A glutamate projecting from a helix was the most distinctive residue of this site on the target, enamine/imine deaminase. Beside it lay the target's N-terminal strand and a loop that followed the helix. No experimental measurements were used, so all structures and binding effects are computational predictions.

Target sequence: MKTIINTVNAPAAIGPYSQANLANGVLYISGQIPVDPATGKLVEGIEKETHQVMKNLEAILTEAGMTFKNVVKASIFLKSMDDFAVMNDIYASYLDAESFPARETVQVSCLPKNVDIEISMIAHQD

Starting minibinder, 84 residues: GEKELSEEEKKKLVEKLEELVEKVAETGEEEVEEFEFDEENAKQFHRVIIETIAKAAEERGLDFEVILSSISPNILEVIIRKLQ

Predicted structure:
């Protein structure tokens, strides 16, 4: 069974993708960019951007009956590695330090809507 | 922390979800239902819905597609449809 996840508490899917799909106890979350779902507008600045991305991910996890403790893998895409330290501190503040997911962080040439950060996550049901 | 559904609330929710799954199985037509929930129970509420539908589908040997849409902070729309 595939469960399609859709919440108004994260940015609406505006293309050929779902916010997340749950299949066989595994949640595959689309990469989140720093759009405020209430206004539809981008937030600016890596601090606010990272917070917004993490809130969007959390809303999607909640819709699937999960939390960040269920996350086993995170992929972080940065426009500039100069933002790594600020991003990393904020990212860690949403997680349990005794249960961090596997992770990669890479620098990319461009992200959708020319944002500074995108994060996708994979989570497993308890 | 997190607040849990009462056993009575959980039982009523499970019975309604099983009814919806049976109706989709019998008619082949999509079912749409809105559920009001307490934000304090949101995680468990969503989890019960997902697990109940998955269990009911497995018991019937059927495959469904489910769409969960939180249309407000306290209203969840559930769409259940039969896969070909």

Each mutant was made from, and compared with, the incumbent, meaning the best design up to that point. All swaps were in the binder.

## Mutant 1: Lys43→Val

Lys43, in the binder's second helix, had no assignable contacts because the starting design could not be placed reliably on the target. As a result of Lys43→Val, predicted affinity increased greatly, and the mutant became the incumbent. Val43 rested against target Gly65, Met66 and Thr67. This loop probably suited a compact hydrophobic group better than a long, charged one.

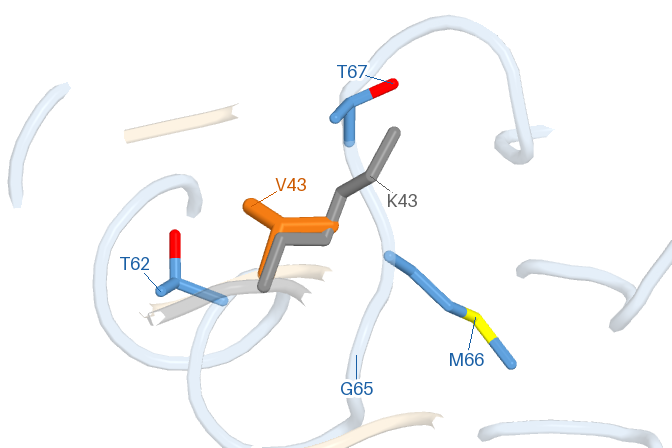
Lys43→Val, with the old side chain gray, the new one orange, and target Thr62, Gly65, Met66 and Thr67 blue. Throughout, dashed lines are the polar contacts of just the one model drawn; the discussion ignores those that don't recur across predictions.

## Mutant 2: Glu65→Ala

Glu65, in the binder's second strand, lay against target Ile4. All told, the Glu65→Ala variant was predicted to bind far more weakly. Alanine lost that contact and only grazed target Lys2, suggesting that glutamate's methylene groups had usefully covered the isoleucine.

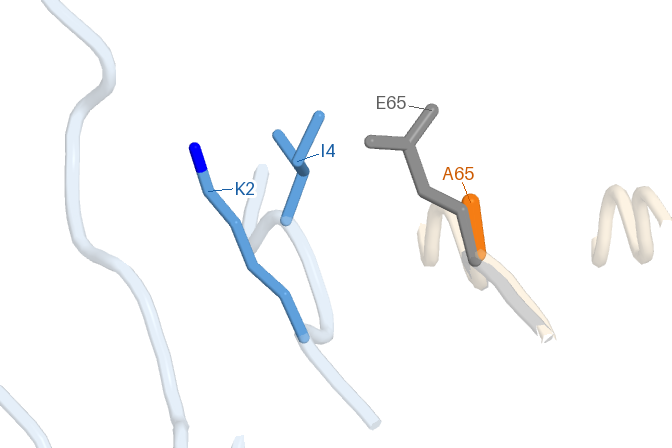
Glu65→Ala with target Lys2 and Ile4.

## Mutant 3: Ile50→Tyr

Ile50, in the binder's second helix, touched target Leu22 and Ala64. The computed binding outcome for Ile50→Tyr, relative to the incumbent, was a loss. Tyrosine kept target Leu22 but exchanged Ala64 for Met1 and Thr3, while binder Leu68 reached target Ile5. The large, polar-tipped ring probably fitted this hydrophobic patch less well.

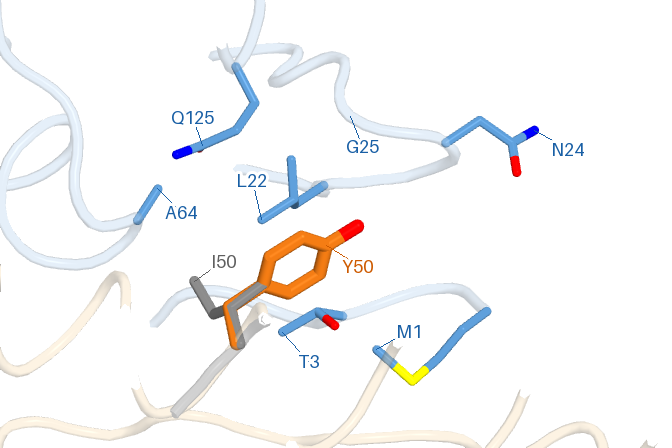
Ile50→Tyr with target residues including Met1, Thr3, Leu22 and Ala64.

## Mutant 4: Ser70→Ala

Binder Ser70, in the second strand, paired with the backbone of target Asn6 and Val8, touched Thr7, and hydrogen-bonded to Glu63 through both backbone and side chain. The sequence containing Ser70→Ala was predicted to bind about as tightly and was not kept. Alanine gave up only the side-chain bond, so the hydroxyl appeared dispensable. Elsewhere, binder Ser69 gained a hydrogen bond to target Asn6, and binder Val66 left target Met1.

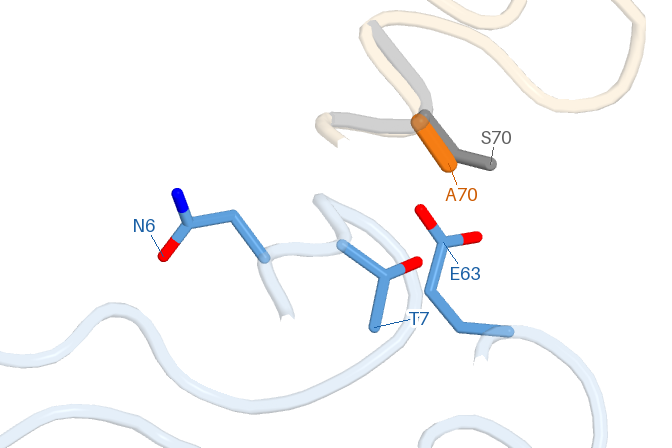
Ser70→Ala with target Asn6, Thr7 and Glu63.

## Mutant 5: His46→Lys

His46, in the binder's second helix, leaned on target Glu63 and hydrogen-bonded to it. As a result of His46→Lys, predicted affinity decreased. Lysine kept the contact and formed a salt bridge, and binder Ser69 gained a hydrogen bond to target Asn6. The ion pair may not have repaid the cost of stripping water from its charges.

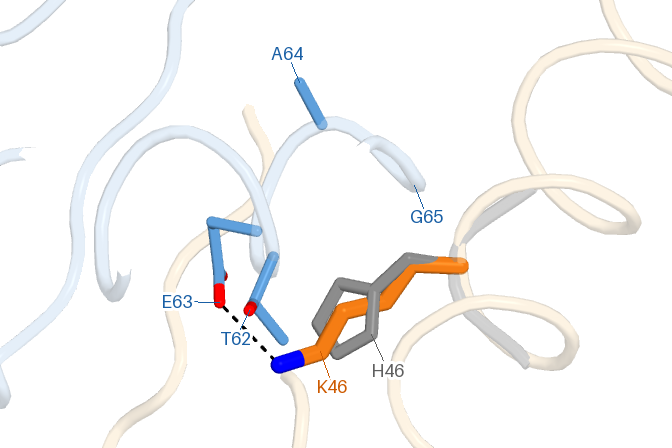
His46→Lys with target Thr62, Glu63, Ala64 and Gly65.

## Mutant 6: Val66→Pro

Binder Val66, in the second strand, touched target Met1 and Thr3 and paired with the backbone of Lys2 and Ile4. Overall, the Val66→Pro variant was predicted to bind far more weakly. No reliable complex emerged. Proline lacks an amide hydrogen and constrains the backbone, so it probably disrupted the pairing between binder and target strands.

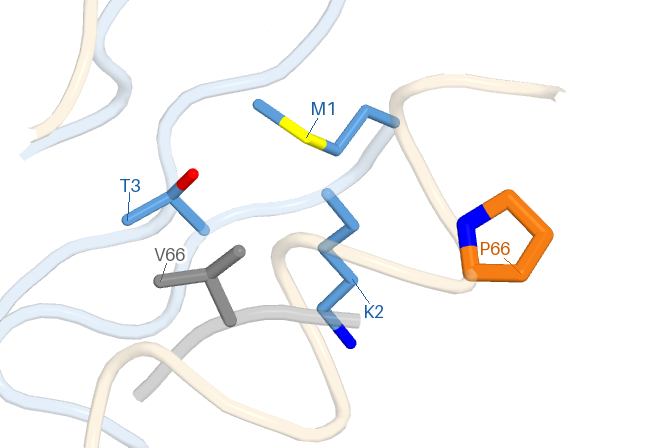
Val66→Pro laid onto the earlier design's pose, with target Met1, Lys2 and Thr3.

## Mutant 7: Ile53→Val and Ser72→Pro

Binder Ile53, in the second helix, contacted target Met1, while binder Ser72, in the second strand, grazed target Val8. Against the incumbent, the computed outcome for Ile53→Val with Ser72→Pro was a large loss. Val53 kept its contact, binder Ala54 also reached target Met1, and Pro72 settled against target Val8. However, binder Ser70 lost its backbone bond to that valine. Frayed strand pairing was a plausible cause, although neither swap was tested alone.

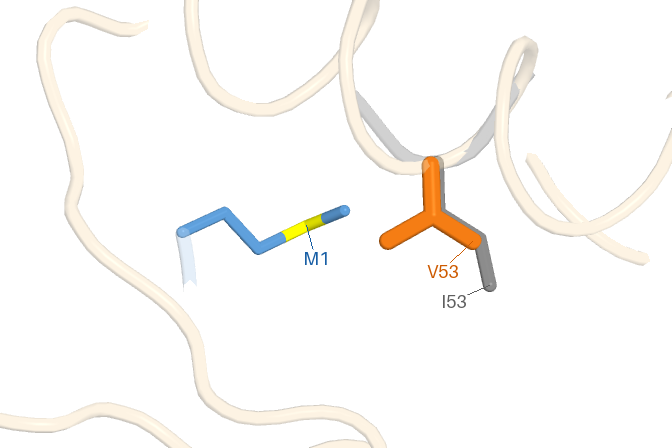
Ile53→Val with target Met1.

## Mutant 8: Ile53→Met and Phe64→Glu

Binder Ile53 rested on target Met1, and binder Phe64, in the second strand, brushed target Met1 and Lys2. The sequence containing Ile53→Met and Phe64→Glu was predicted to bind much more loosely. It could not be placed with confidence. Replacing an aromatic ring with a charge may have unsettled the binder's fold, but the methionine could also have contributed.

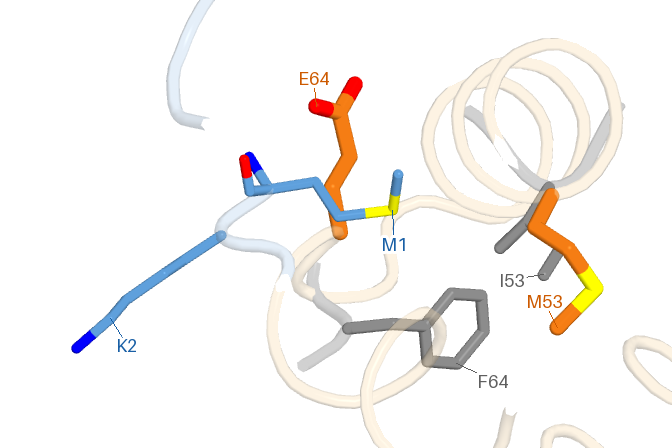
Ile53→Met and Phe64→Glu laid onto the earlier design's pose, with target Met1 and Lys2.

## Mutant 9: Leu68→Gly

Leu68, midway along the binder's second strand, touched target Thr3 and paired with the backbone of Ile4 and Asn6. With Leu68→Gly, modelled affinity fell. The backbone bonds survived but the side-chain contact vanished, suggesting that strand pairing benefited from hydrophobic support. Glycine's flexibility may have added to the cost.

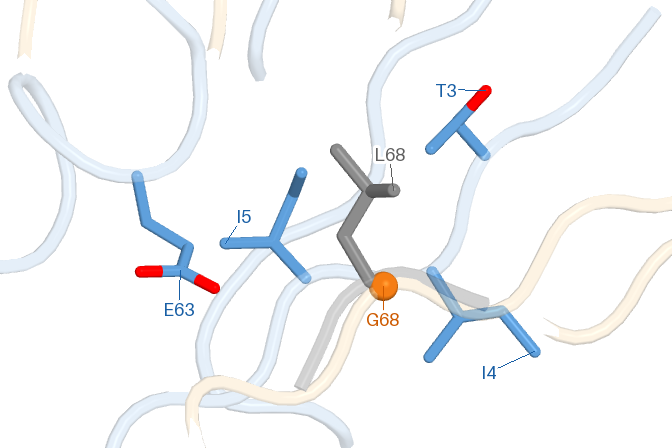
Leu68→Gly with target Thr3, Ile4, Ile5 and Glu63.

## Mutant 10: Val66→Ser and Ser70→Lys

Binder Val66 paired with target Lys2 and Ile4, while binder Ser70 bonded to target Asn6, Val8 and Glu63. All told, the variant with Val66→Ser and Ser70→Lys was predicted to bind far more weakly. No dependable binding arrangement remained. Both ends of the paired segment had changed, so this mutant alone could not assign the blame.

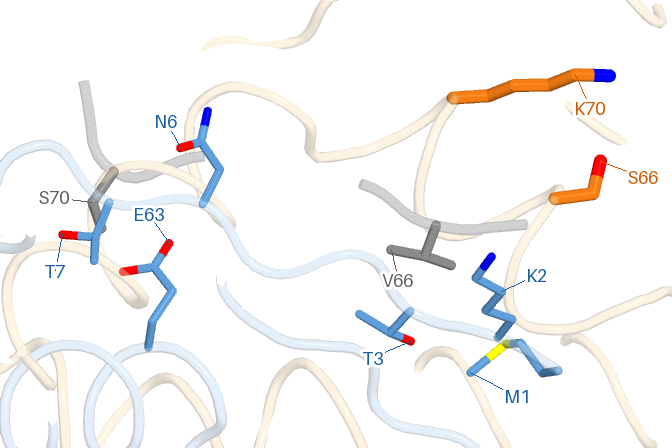
Val66→Ser and Ser70→Lys laid onto the earlier design's pose, with target residues including Met1, Thr3, Asn6 and Glu63.

## Mutant 11: Arg47→Glu

Arg47, in the binder's second helix, lay over target Gly65. The predicted binding outcome for Arg47→Glu, compared with the incumbent, was a loss. Glutamate kept that contact, but binder Glu2 parted from target Thr67. Negative charge may have been unfavorable in the neighborhood of target Glu63, although the contacts did not establish this.

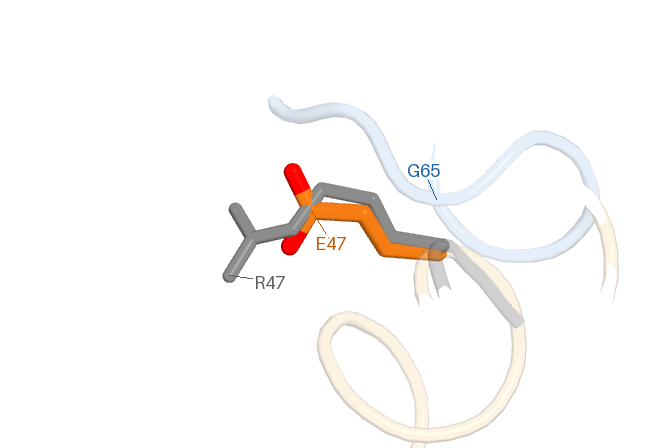
Arg47→Glu with target Gly65.

## Mutant 12: His46→Met and Ile67→Thr

Binder His46 hydrogen-bonded to target Glu63, and binder Ile67, in the second strand, touched target Ile4. The sequence containing His46→Met and Ile67→Thr was predicted to bind more tightly and became the incumbent. Both new residues kept their partners, though Met46 made no hydrogen bond. Binder Leu68 gained target Ile5, while binder Glu2 lost target Thr67. Improved nonpolar packing may have outweighed the missing bond, but neither swap could be credited alone.

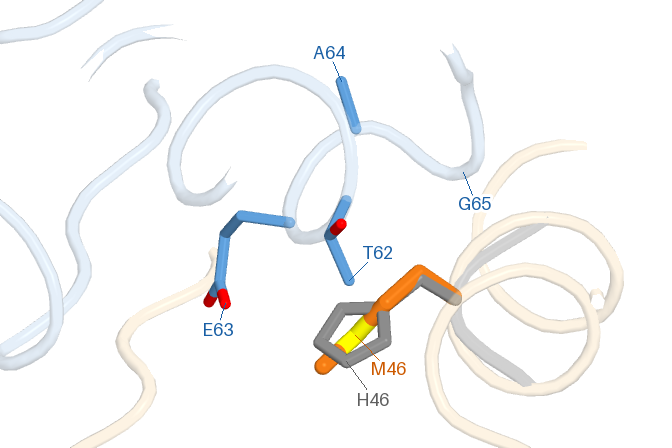
His46→Met with target Thr62, Glu63, Ala64 and Gly65.

## Mutant 13: Val66→Leu

Binder Val66 still sat against target Met1 and Thr3. After Val66→Leu, predicted affinity roughly held, and the incumbent stayed. Leucine kept target Thr3 and the backbone bond to Ile4, but lost Met1 and the bond to Lys2. Binder Asp63 also lost its hydrogen bond to target Met1. The tip of the target strand seemed able to loosen while a hydrophobic side chain remained here.

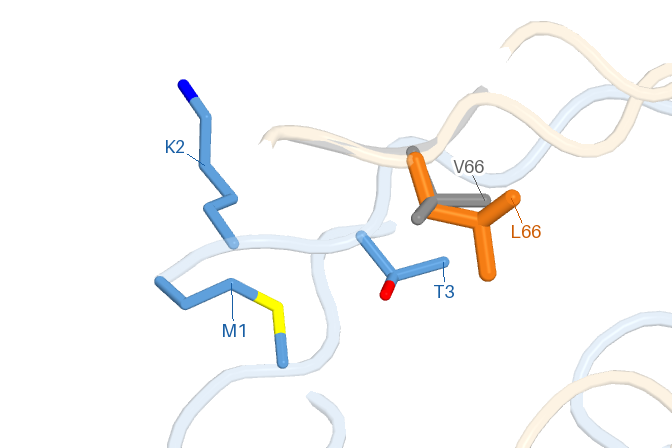
Val66→Leu with target Met1, Lys2 and Thr3.

## Mutant 14: Ala42→Ser

Ala42, in the binder's second helix, only skimmed target Thr62. On balance, the Ala42→Ser variant was predicted to bind much as before and was not retained. Serine's contact was equally marginal, as would suit a position at the rim. New contacts from binder Glu2 to target Thr67 and from binder Ala54 to target Met1 brought no evident benefit.

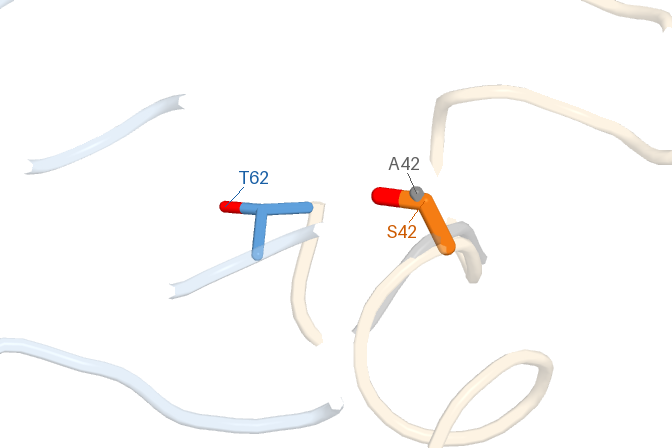
Ala42→Ser with target Thr62.

## Mutant 15: Ile53→Leu and Leu68→Tyr

Binder Ile53 touched target Met1, and binder Leu68 covered target Thr3 and Ile5. The computed outcome for Ile53→Leu with Leu68→Tyr, set against the incumbent, was a large loss. Tyr68 preserved leucine's contacts, but Leu53 had no consistent partner. Binder Ile50, Asp63 and Val66 also lost target Leu22, Met1 and Thr3, respectively. Either the bulkier ring or the altered branching could have displaced these neighbors.

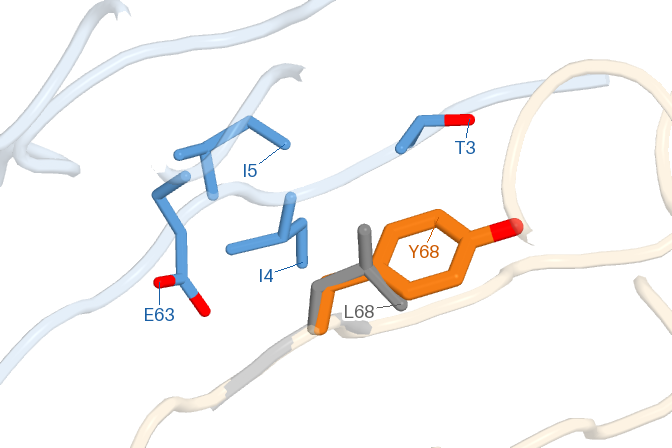
Leu68→Tyr with target Thr3, Ile4, Ile5 and Glu63.

## Mutant 16: Ser69→Glu

Ser69, in the binder's second strand, made glancing contact with target Asn6 and Glu63. The sequence containing Ser69→Glu was predicted to bind more loosely. Glutamate lay more fully against target Asn6, but repulsion from target Glu63 may have outweighed that contact.

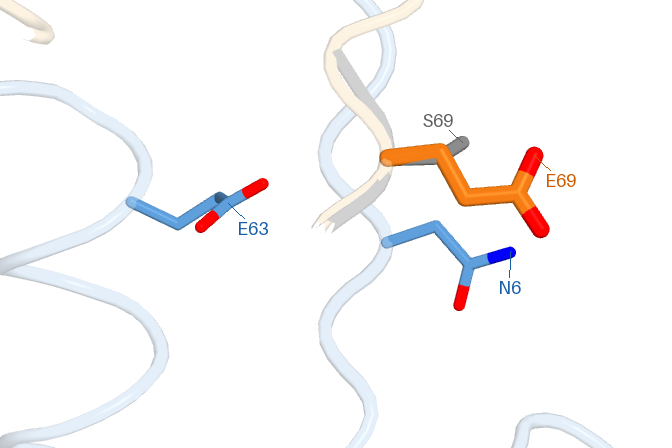
Ser69→Glu with target Asn6 and Glu63.

## Mutant 17: Leu17→Val

Leu17, in the binder's first helix, had no persistent contact with the target. As a result of Leu17→Val, predicted affinity increased, and the mutant became the incumbent. Valine likewise stayed off the interface, although binder Glu2 regained target Thr67. The contacts did not clearly explain the gain, which may have reflected repacking within the binder.

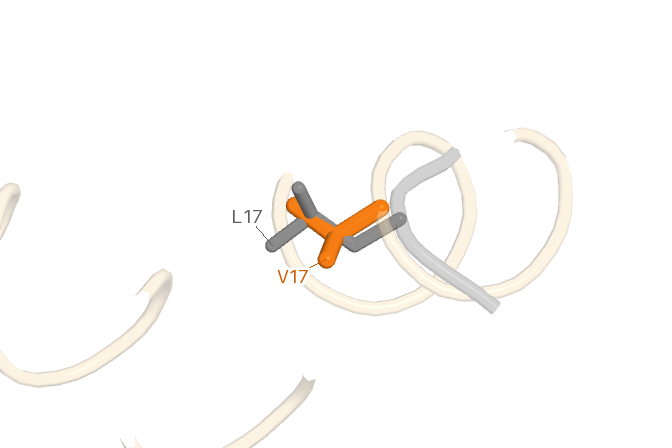
Leu17→Val, with no target residue close enough to be drawn.

## Mutant 18: Phe64→Asn and Glu65→Arg

Binder Phe64 lightly touched target Met1 and Lys2, and binder Glu65 covered target Ile4. Altogether, the variant with Phe64→Asn and Glu65→Arg was predicted to bind far more weakly. Its position on the target was unresolved. Loss of the ring, or positive charge near target Lys2, might have been responsible, but the two were not separated.

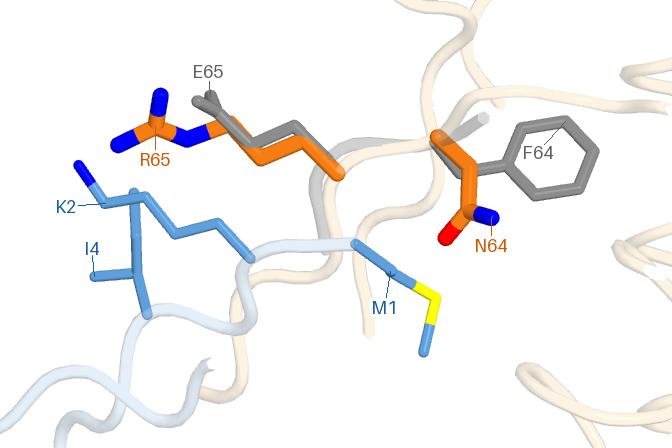
Phe64→Asn and Glu65→Arg laid onto the earlier design's pose, with target Met1, Lys2 and Ile4.

## Mutant 19: Val66→Ser

Binder Val66 combined strand pairing with contacts to target Met1 and Thr3. The predicted binding outcome for Val66→Ser, relative to the incumbent, was a large loss. No reliable complex formed, so this swap could by itself account for mutant 10. Because leucine had been tolerated, the position probably required hydrophobic bulk as well as a backbone able to pair.

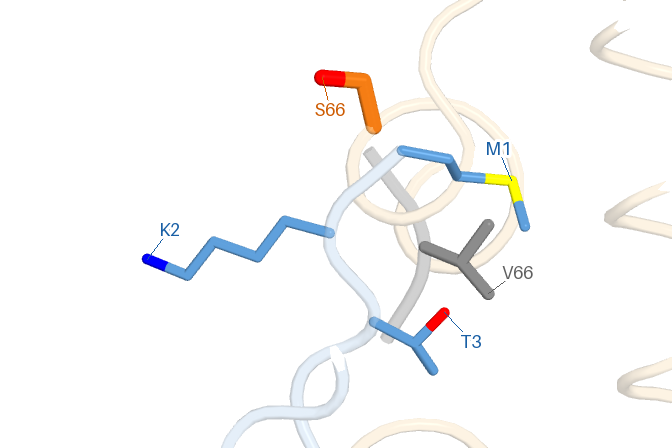
Val66→Ser laid onto the earlier design's pose, with target Met1, Lys2 and Thr3.

## The resulting design

Mutant 17 was the best design overall, carrying Leu17→Val, Lys43→Val, His46→Met and Ile67→Thr. It had a confidently modelled interface and was predicted to bind far better than the starting design.

Final sequence: GEKELSEEEKKKLVEKVEELVEKVAETGEEEVEEFEFDEENAVQFMRVIIETIAKAAEERGLDFEVTLSSISPNILEVIIRKLQ

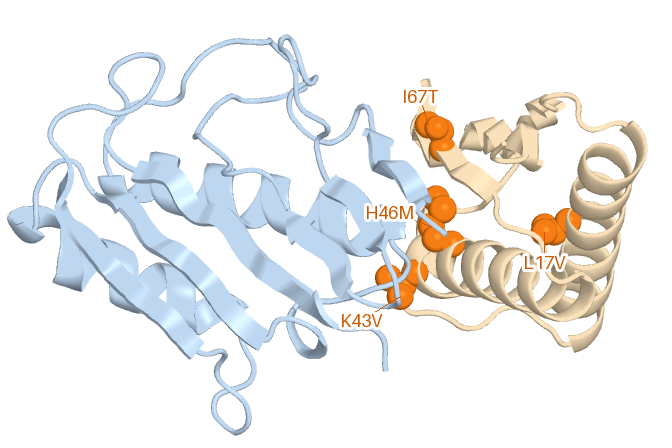
The whole final complex, with the target pale blue, the binder pale orange, and side chains that differ from the start as orange spheres.

The predictions favored a binder strand that paired with the target's N-terminal segment through the backbone of binder positions 66, 68 and 70. Along that strand, they favored valine or leucine at 66, leucine at 68, serine or alanine at 70, and a side chain at 65 that reached target Ile4, as glutamate did.

On the binder's second helix, they favored compact hydrophobic residues, with Val43 against the target's Gly65–Thr67 loop and Ile50 against target Leu22 and Ala64. Target Glu63 needed no salt bridge: binder Met46, introduced together with binder Thr67, fared better than histidine, and lysine fared worse. Binder Ile53 and Phe64 appeared worth keeping, although each was changed only alongside another swap.

Within the binder, the predictions argued against proline or serine at 66, alanine at 65, glycine at 68, tyrosine at 50, lysine at 43 or 46, and glutamate at 47 or 69.